# Editing a nanobody against the FKBP domain of FK506-binding protein 2

A pocket lined with aromatic side chains and bordered by charged residues poses a double problem: a binder must fit the nonpolar surface while compensating the polar groups it strips of water. Here, the PPIase FKBP-type domain of FK506-binding protein 2 from Emericella nidulans presented such a site to a nanobody.

Target sequence: GDTVKMHYRGTLAEDGSQFDASYDRGTPFKFKLGAGRVIKGWDEGLLDMCVGEKRTLTIPPEYGYGDRGIGPIPGGATLIFQTELLEIE

Starting nanobody: QVQLVESGGGLVQAGGSLRLSCAASGITDSDADRGWYRQAPGKERELVAGIRPNGDDTYYADSVKGRFTISRDNAKNTVYLQMNSLKPEDTAVYYCAAIRLPGRDPLYWGQGTQVTVSS

Here is the predicted structure of the unmutated complex.
């Protein structure tokens, strides 16, 4: 339920290509953890993170964007997120 | 209150062109993709094209590659879809969207604009 600020880098497991990175924008991503605002792999995989912790998530499509995908992420994609917890508000 | 408003739809002959516009108000998220989806009757909404927040990176559905071009005018907070060499199978309601990864769903949708391509 906490609101967190995260840096992250997301890549497709299939070919290693990057689909997004908060580091490239220089702005952390802010959201309410566990509230269904982000994909299931994030809501479950980021639980119990400490400020300053870096965590790598490998997210199968059923915990990501499923068969349909979204935007630059194709359907059926396994996602790799490198995450860094900056702040708990 | 974010509002996305599409315009530029209409009836066009096969082989013709249309340019769709999507004006946004209230969007403050510089980290969101802007994109176009379409939905033909009885079918699921599908991605057509998108543009990344970090400059000129674009992506397209295979069915429209080489025919459609997405572009962004940040000063007007507007995204365009240039549709060339239109085919009857391009007939659909076209929706613009704002997408923030790793968000579960697109953040915002427009109301849609009809594109009809006659043979």
């Amino acid at each position: 339920g906490d609101t967190v600020k995260m840096h992250y880098r997301g890549t497709l497991a299939e070919d290693g290509s990057q689909f997004d990175a908060s580091y490239d924008r220089g702005t952390p991503f802010k959201f309410k953890l566990g509230a269904g605002r982000v994909i299931k792999g994030w809501d479950e995989g980021l639980l119990d993170m400490c400020v300053g912790e870096k965590r790598t998530l490998t997210i199968p499509p059923e915990y990501g964007y499923g068969d349909r995908g979204i935007g630059p992420i194709p359907g059926g994609a396994t996602l790799i997120f490198q995450t860094e917890l900056l702040e708990i508000e | 209150q974010v509002q996305l408003v599409e315009s530029g739809g209409g009836l066009v002959q096969a082989g013709g062109s249309l340019r769709l516009s999507c004006a946004a108000s209230g969007i403050t998220d510089s980290d969101a993709d802007r994109g176009w989806y379409r939905q033909a009757p009885g079918k699921e909404r599908e991605l057509v094209a998108g543009i990344r927040p970090n400059g000129d990176d674009t992506y397209y559905a295979d069915s429209v590659k080489g025919r459609f071009t997405i572009s962004r005018d940040n000063a007007k907070n507007t995204v365009y879809l240039q549709m060339n060499s239109l085919k009857p199978e391009d007939t659909a309601v076209y929706y613009c969207a704002a997408i923030r990864l790793p968000g579960r769903d697109p953040l915002y949708w427009g109301q849609g604009t009809q594109v009809t391509v006659s043979s």

All structures and outcomes were computed predictions, untested by experiment. Numbering runs sequentially along each chain and follows no antibody scheme.

The starting design, which served as the first lead, placed Leu101 and Pro102 of its CDR3 loop in the pocket.

## 1. Arg52Asn, Leu101Pro, Pro102Val

Combining Arg52Asn, Leu101Pro and Pro102Val sharply decreased predicted affinity. The variant could not be placed reliably, leaving only the old contacts to interpret. Binder Arg52 had formed a salt bridge with target Asp20, and the Leu101 backbone a hydrogen bond with target Tyr8. Shifting the proline may have distorted the loop.

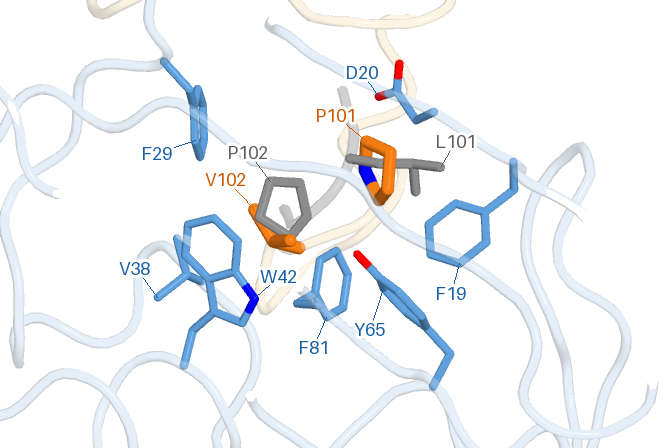
Leu101Pro and Pro102Val are shown with old side chains in gray, new ones in orange, and target residues, including Trp42 and Tyr65, in blue. Each close-up shows one of several predicted models, with close polar atoms joined by dashes; some don't hold up in repeat predictions, and the text doesn't count them.

## 2. Arg52Gln, Leu101Phe, Pro102Val

With Arg52Gln, Leu101Phe and Pro102Val, the design ranked worse, and its placement was uncertain. Binder Pro102 had nestled among target Tyr8, Phe29, Trp42 and Phe81. Valine, though nonpolar, lacks the ring that probably suited this enclosure.

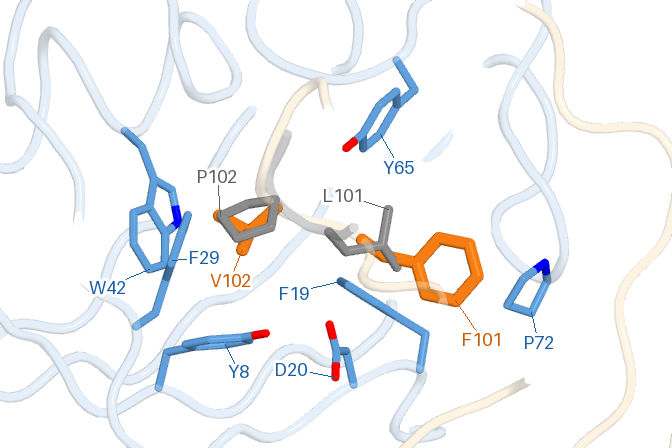
Leu101Phe and Pro102Val appear with target Tyr8, Phe29 and Trp42.

## 3. Tyr59Trp, Leu101Met

Tyr59Trp with Leu101Met was predicted to be harmful. No dependable complex emerged. Binder Tyr59 and Leu101 had both rested against target Pro72, a fit that a larger ring or a more flexible chain might disturb.

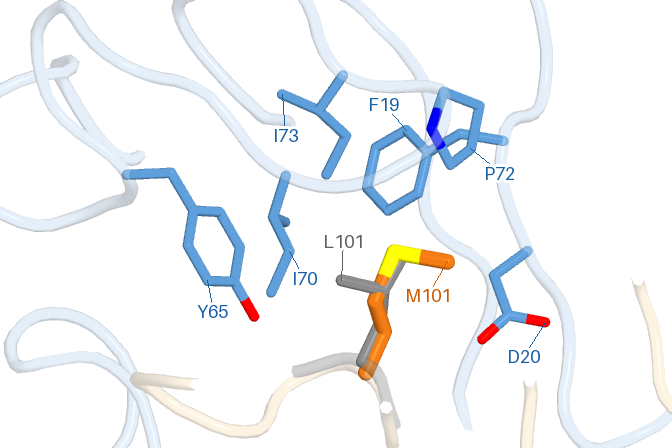
Leu101Met is shown with target Phe19, Tyr65 and Pro72.

## 4. Asp33Tyr, Pro102Phe, Pro106Ser

The predicted effect of Asp33Tyr, Pro102Phe and Pro106Ser was strongly negative. The geometry was unresolved, but phenylalanine plausibly overfilled the space occupied by binder Pro102, whose backbone had hydrogen-bonded to target Ile39 and Tyr65.

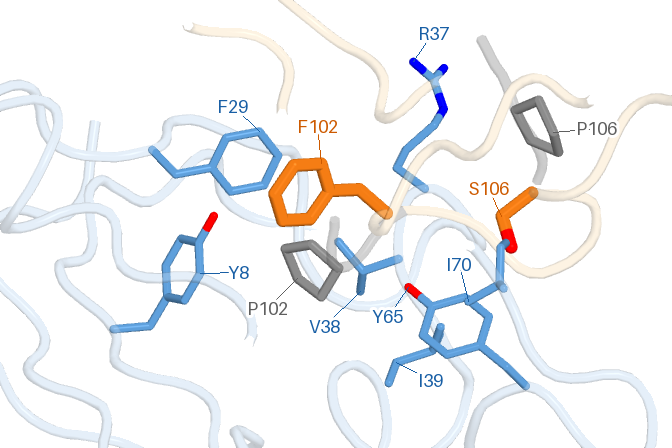
Pro102Phe and Pro106Ser appear with target Ile39, Tyr65 and Ile70.

## 5. Asn54His, Arg100Phe

Predicted affinity decreased with Asn54His and Arg100Phe. Binder Arg100 had leaned on target Phe29, while Asn54 only grazed the target. Without a trustworthy new structure, the cause remained unclear.

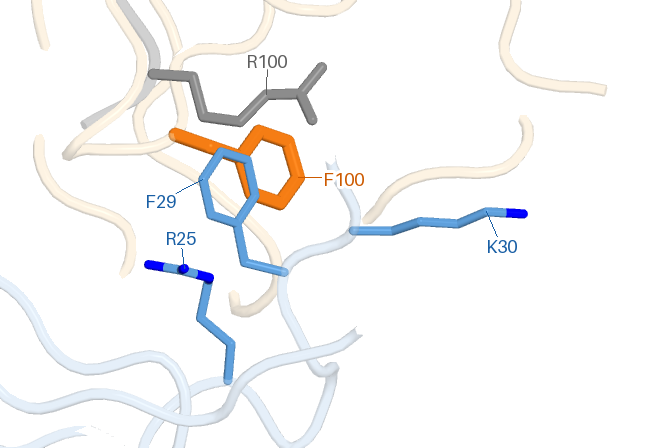
Arg100Phe is shown with target Arg25, Phe29 and Lys30.

## 6. Gly103Leu, Pro106Ala

The design carrying Gly103Leu and Pro106Ala ranked far better and became the current lead. Binder Leu103 kept the backbone hydrogen bond to target Tyr65 and added packing against target Phe29 and Arg37, whereas Ala106 gave up most contact with target Ile70. Binder Arg100 and Arg104 also gained hydrogen bonds. Covering surface that glycine could not reach was a plausible benefit, although neither edit was tested alone.

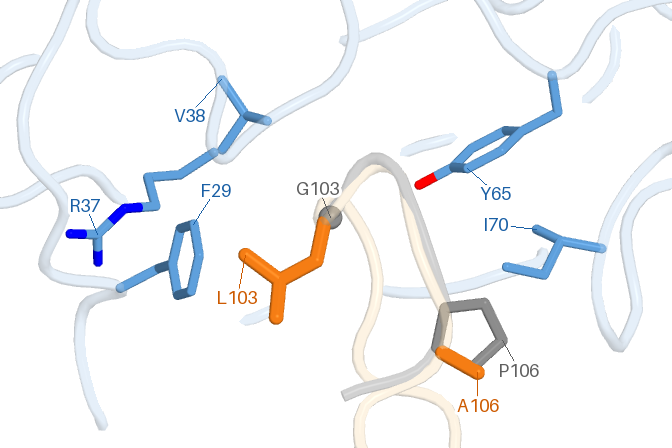
Gly103Leu and Pro106Ala appear with target Phe29, Arg37 and Ile70.

## 7. Leu101Phe, Leu107Ala

Leu101Phe and Leu107Ala together greatly decreased predicted affinity. Binder Phe101 lost contact with target Tyr65, and its backbone hydrogen bond moved from target Tyr8 to Asp20. Salt bridges to target Arg25 and Arg68 also disappeared, suggesting that the nanobody had shifted. Binder position 107 made no consistent contact before or after.

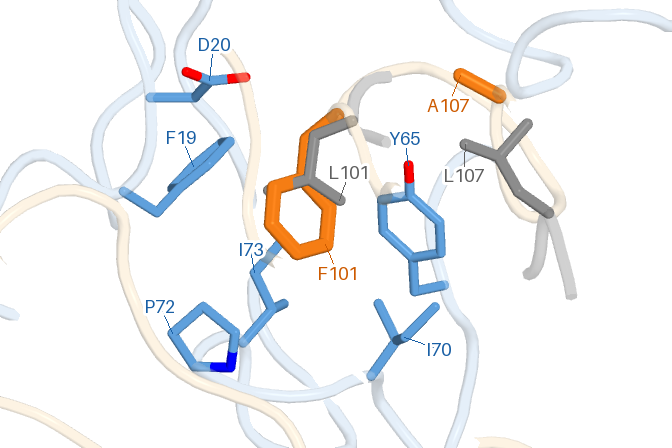
Leu101Phe and Leu107Ala are shown with target Asp20, Tyr65 and Ile70.

## 8. Arg52Asn, Asp57Arg, Leu107Ala

Arg52Asn, Asp57Arg and Leu107Ala had a positive predicted effect, and all entered the current lead. Binder position 52 surrendered its salt bridge with target Asp20 but escaped the like charge of target Arg25. The new Arg57 hydrogen-bonded to the backbone of target Gln18, and Ala107 brushed target Ile70. Binder Arg104 gained a salt bridge with target Asp43, so better charge pairing may have contributed.

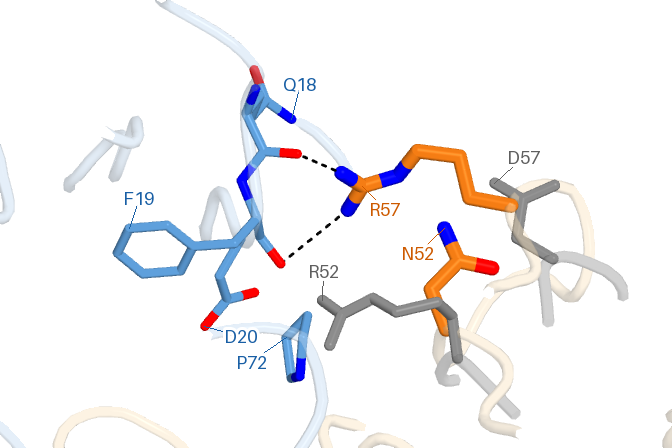
Arg52Asn and Asp57Arg appear with target Gln18, Phe19 and Asp20.

## 9. Arg57Lys, Leu101Phe, Leu103Arg

After Arg57Lys, Leu101Phe and Leu103Arg, the design ranked worse than the current lead. Binder Lys57 and Arg103 preserved their predecessors' contacts, while Phe101 additionally reached target Asp20 and Ile70. These contacts did not explain the decline.

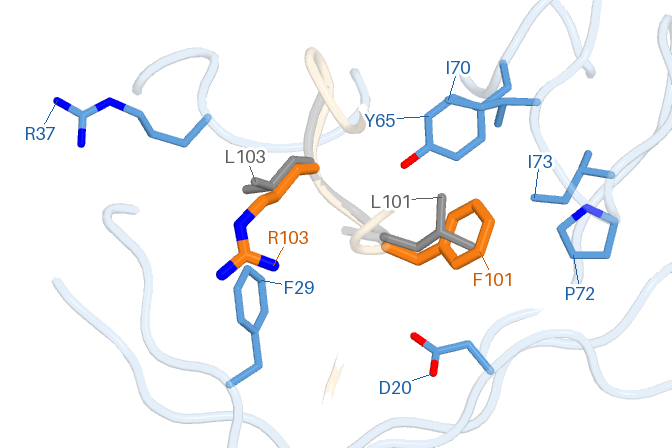
Leu101Phe and Leu103Arg are shown with target Asp20, Phe29 and Tyr65.

## 10. Tyr59Leu, Leu101Tyr, Pro102Trp

Tyr59Leu, Leu101Tyr and Pro102Trp were jointly predicted to be very harmful. The variant had no reliable orientation. Two large rings probably exceeded the room in the pocket, and leucine may have replaced binder Tyr59 poorly against target Gly71 and Pro72.

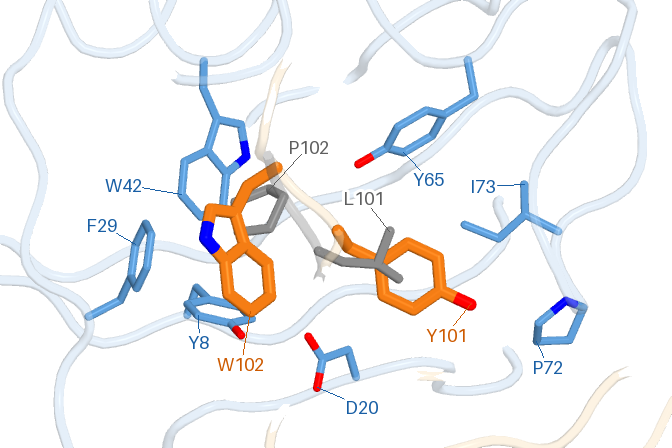
Leu101Tyr and Pro102Trp appear with target Tyr8, Trp42 and Tyr65.

## 11. Gly55Ser, Leu101Phe

A large decrease in predicted affinity followed Gly55Ser and Leu101Phe. Binder position 55 made no lasting contact in either form, leaving Phe101 the likelier cause. The ring kept leucine's contacts and added others, yet binder Pro53 lost its packing against target Arg25. The extra bulk may have strained the surrounding fit.

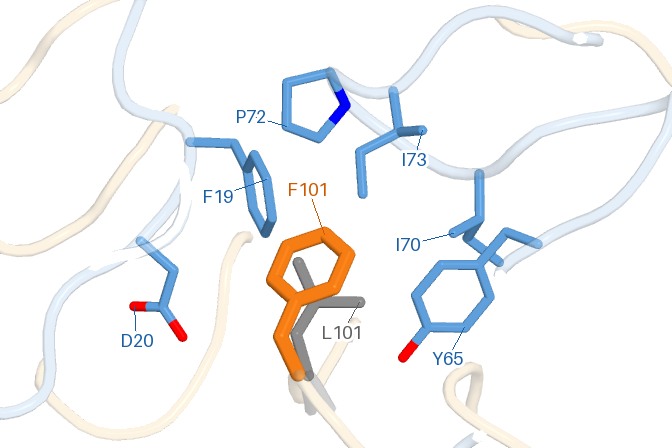
Leu101Phe is shown with target Phe19, Asp20 and Ile70.

## 12. Asp31Trp, Asn54His, Leu101Ile

For Asp31Trp, Asn54His and Leu101Ile, the predicted effect was negative. Binder Ile101 retained the pocket contacts, and His54 hydrogen-bonded to the backbone of target Asp24. However, target Arg25 lost its salt bridge to binder position 31 and its contact with binder Pro53, which perhaps outweighed that gain.

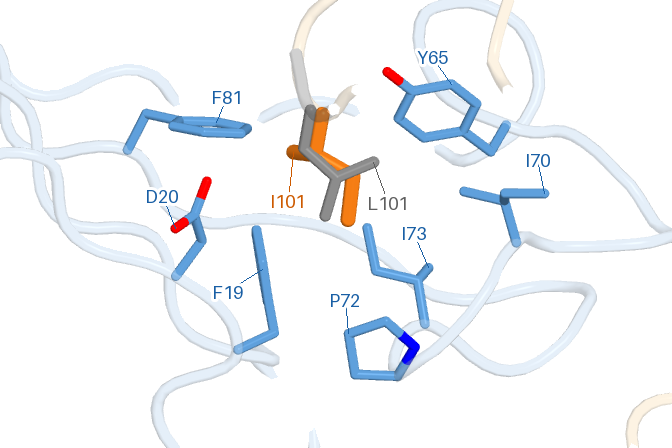
Leu101Ile appears with target Phe19, Tyr65 and Ile73.

## 13. Asp31Trp, Ile99His, Arg104Leu

The combination of Asp31Trp, Ile99His and Arg104Leu ranked far worse. All three new side chains lay against the target, but the salt bridges to target Arg25 and Asp43 were gone, and binder Asp33 approached the like charge of target Asp20. Packing apparently could not replace charge pairing.

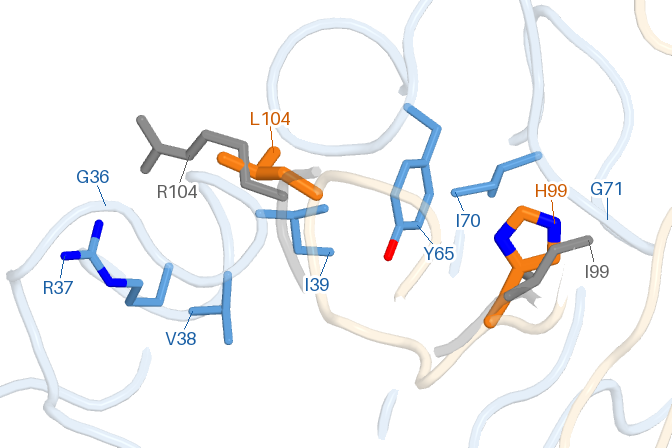
Arg104Leu and Ile99His are shown with target Arg37, Val38 and Ile70.

## 14. Asp31Glu, Arg57Tyr, Leu101Ile

Introducing Asp31Glu, Arg57Tyr and Leu101Ile decreased predicted affinity. Binder Ile101 again held the pocket contacts, but Glu31 no longer engaged target Arg25 despite keeping its charge, and Tyr57 lost the hydrogen bond to target Gln18. Either these losses or isoleucine's different branching could have been responsible.

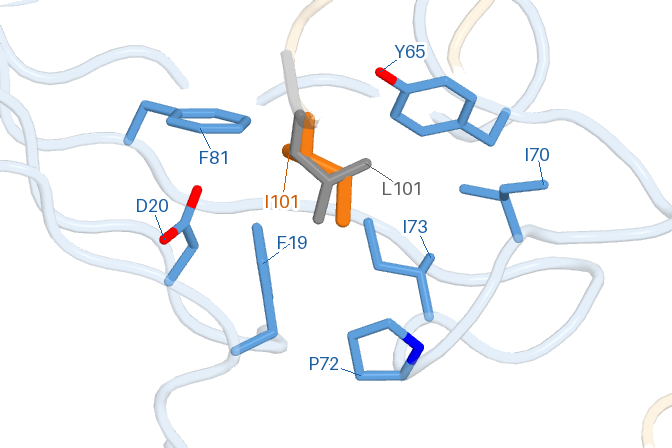
Leu101Ile is drawn with target Ile70, Pro72 and Phe81.

## 15. Ile99Asn, Leu103Gln, Arg104Phe

Ile99Asn, Leu103Gln and Arg104Phe had a strongly negative predicted effect. The new arrangement was too uncertain to read. Phenylalanine could not reproduce the salt bridge from binder Arg104 to target Asp43, and glutamine may have covered target Phe29 less well than leucine.

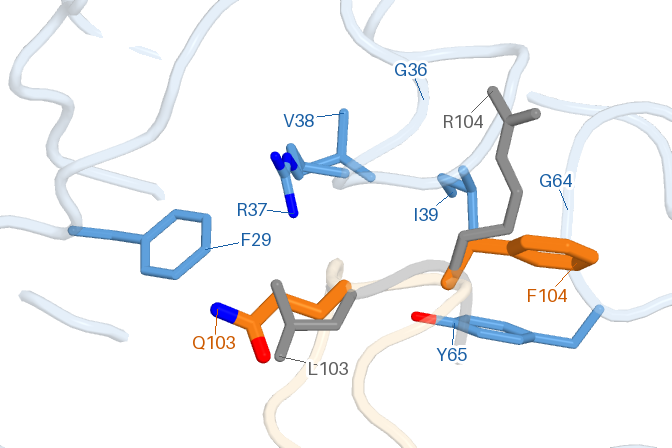
Leu103Gln and Arg104Phe appear with target Phe29, Gly36 and Val38.

## 16. Asp31Gln, Asn54Ala, Gly55Ser

Predicted affinity increased with Asp31Gln, Asn54Ala and Gly55Ser, and all were kept. Binder Ala54 settled against target Asp24 and Arg25, with Ser55 lightly touching the former. Binder Gln31 gave up the salt bridge to target Arg25, but binder Asp33 took it over. The smaller side chain at 54 may have allowed a closer approach, though its contribution was not isolated.

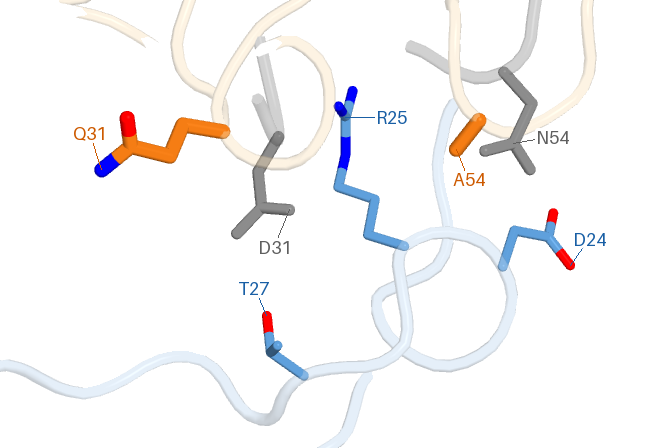
Asn54Ala and Asp31Gln are shown with target Asp24, Arg25 and Thr27.

## The best design and what the predictions favor

The design from trial 16 was the best overall and ranked far better than the start. It carried Asp31Gln, Arg52Asn, Asn54Ala, Gly55Ser, Asp57Arg, Gly103Leu, Pro106Ala and Leu107Ala, and its interface was modelled with confidence.

Final sequence: QVQLVESGGGLVQAGGSLRLSCAASGITDSQADRGWYRQAPGKERELVAGINPASDRTYYADSVKGRFTISRDNAKNTVYLQMNSLKPEDTAVYYCAAIRLPLRDAAYWGQGTQVTVSS

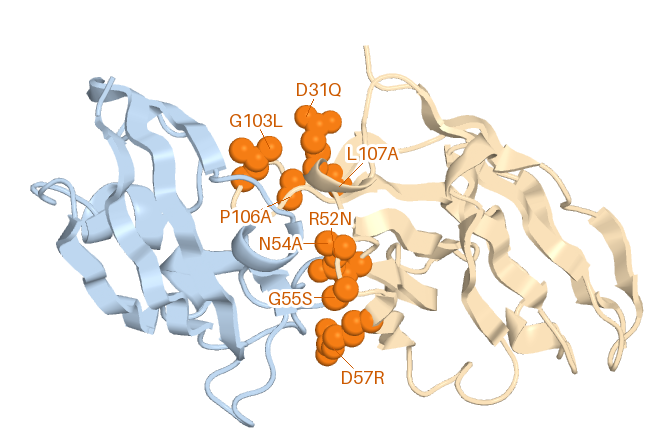
The final complex is shown with the target in pale blue, the binder in pale orange and side chains that differ from the start as orange spheres.

The predictions favor an interface centred on binder positions 101 to 104. They prefer leucine at 101 against target Phe19, Tyr65, Pro72 and Ile73, proline at 102 in the aromatic pocket, leucine at 103 over target Phe29, and arginine at 104 paired with target Asp43. The backbone of this segment hydrogen-bonds to target Arg37, Ile39 and Tyr65.

Around the pocket, the favored design offers acidic partners for target Arg25 and Arg68 (binder Asp33 and Glu44), a small side chain at binder position 54, and binder Tyr37, Leu47 and Tyr59 along target Gly71 and Pro72.

The predictions argue against aromatic bulk at binder positions 101 and 102, and against nonpolar replacements for Arg104. Every variant altered at one of these positions ranked lower, even with conservative substitutions, although each also carried other edits.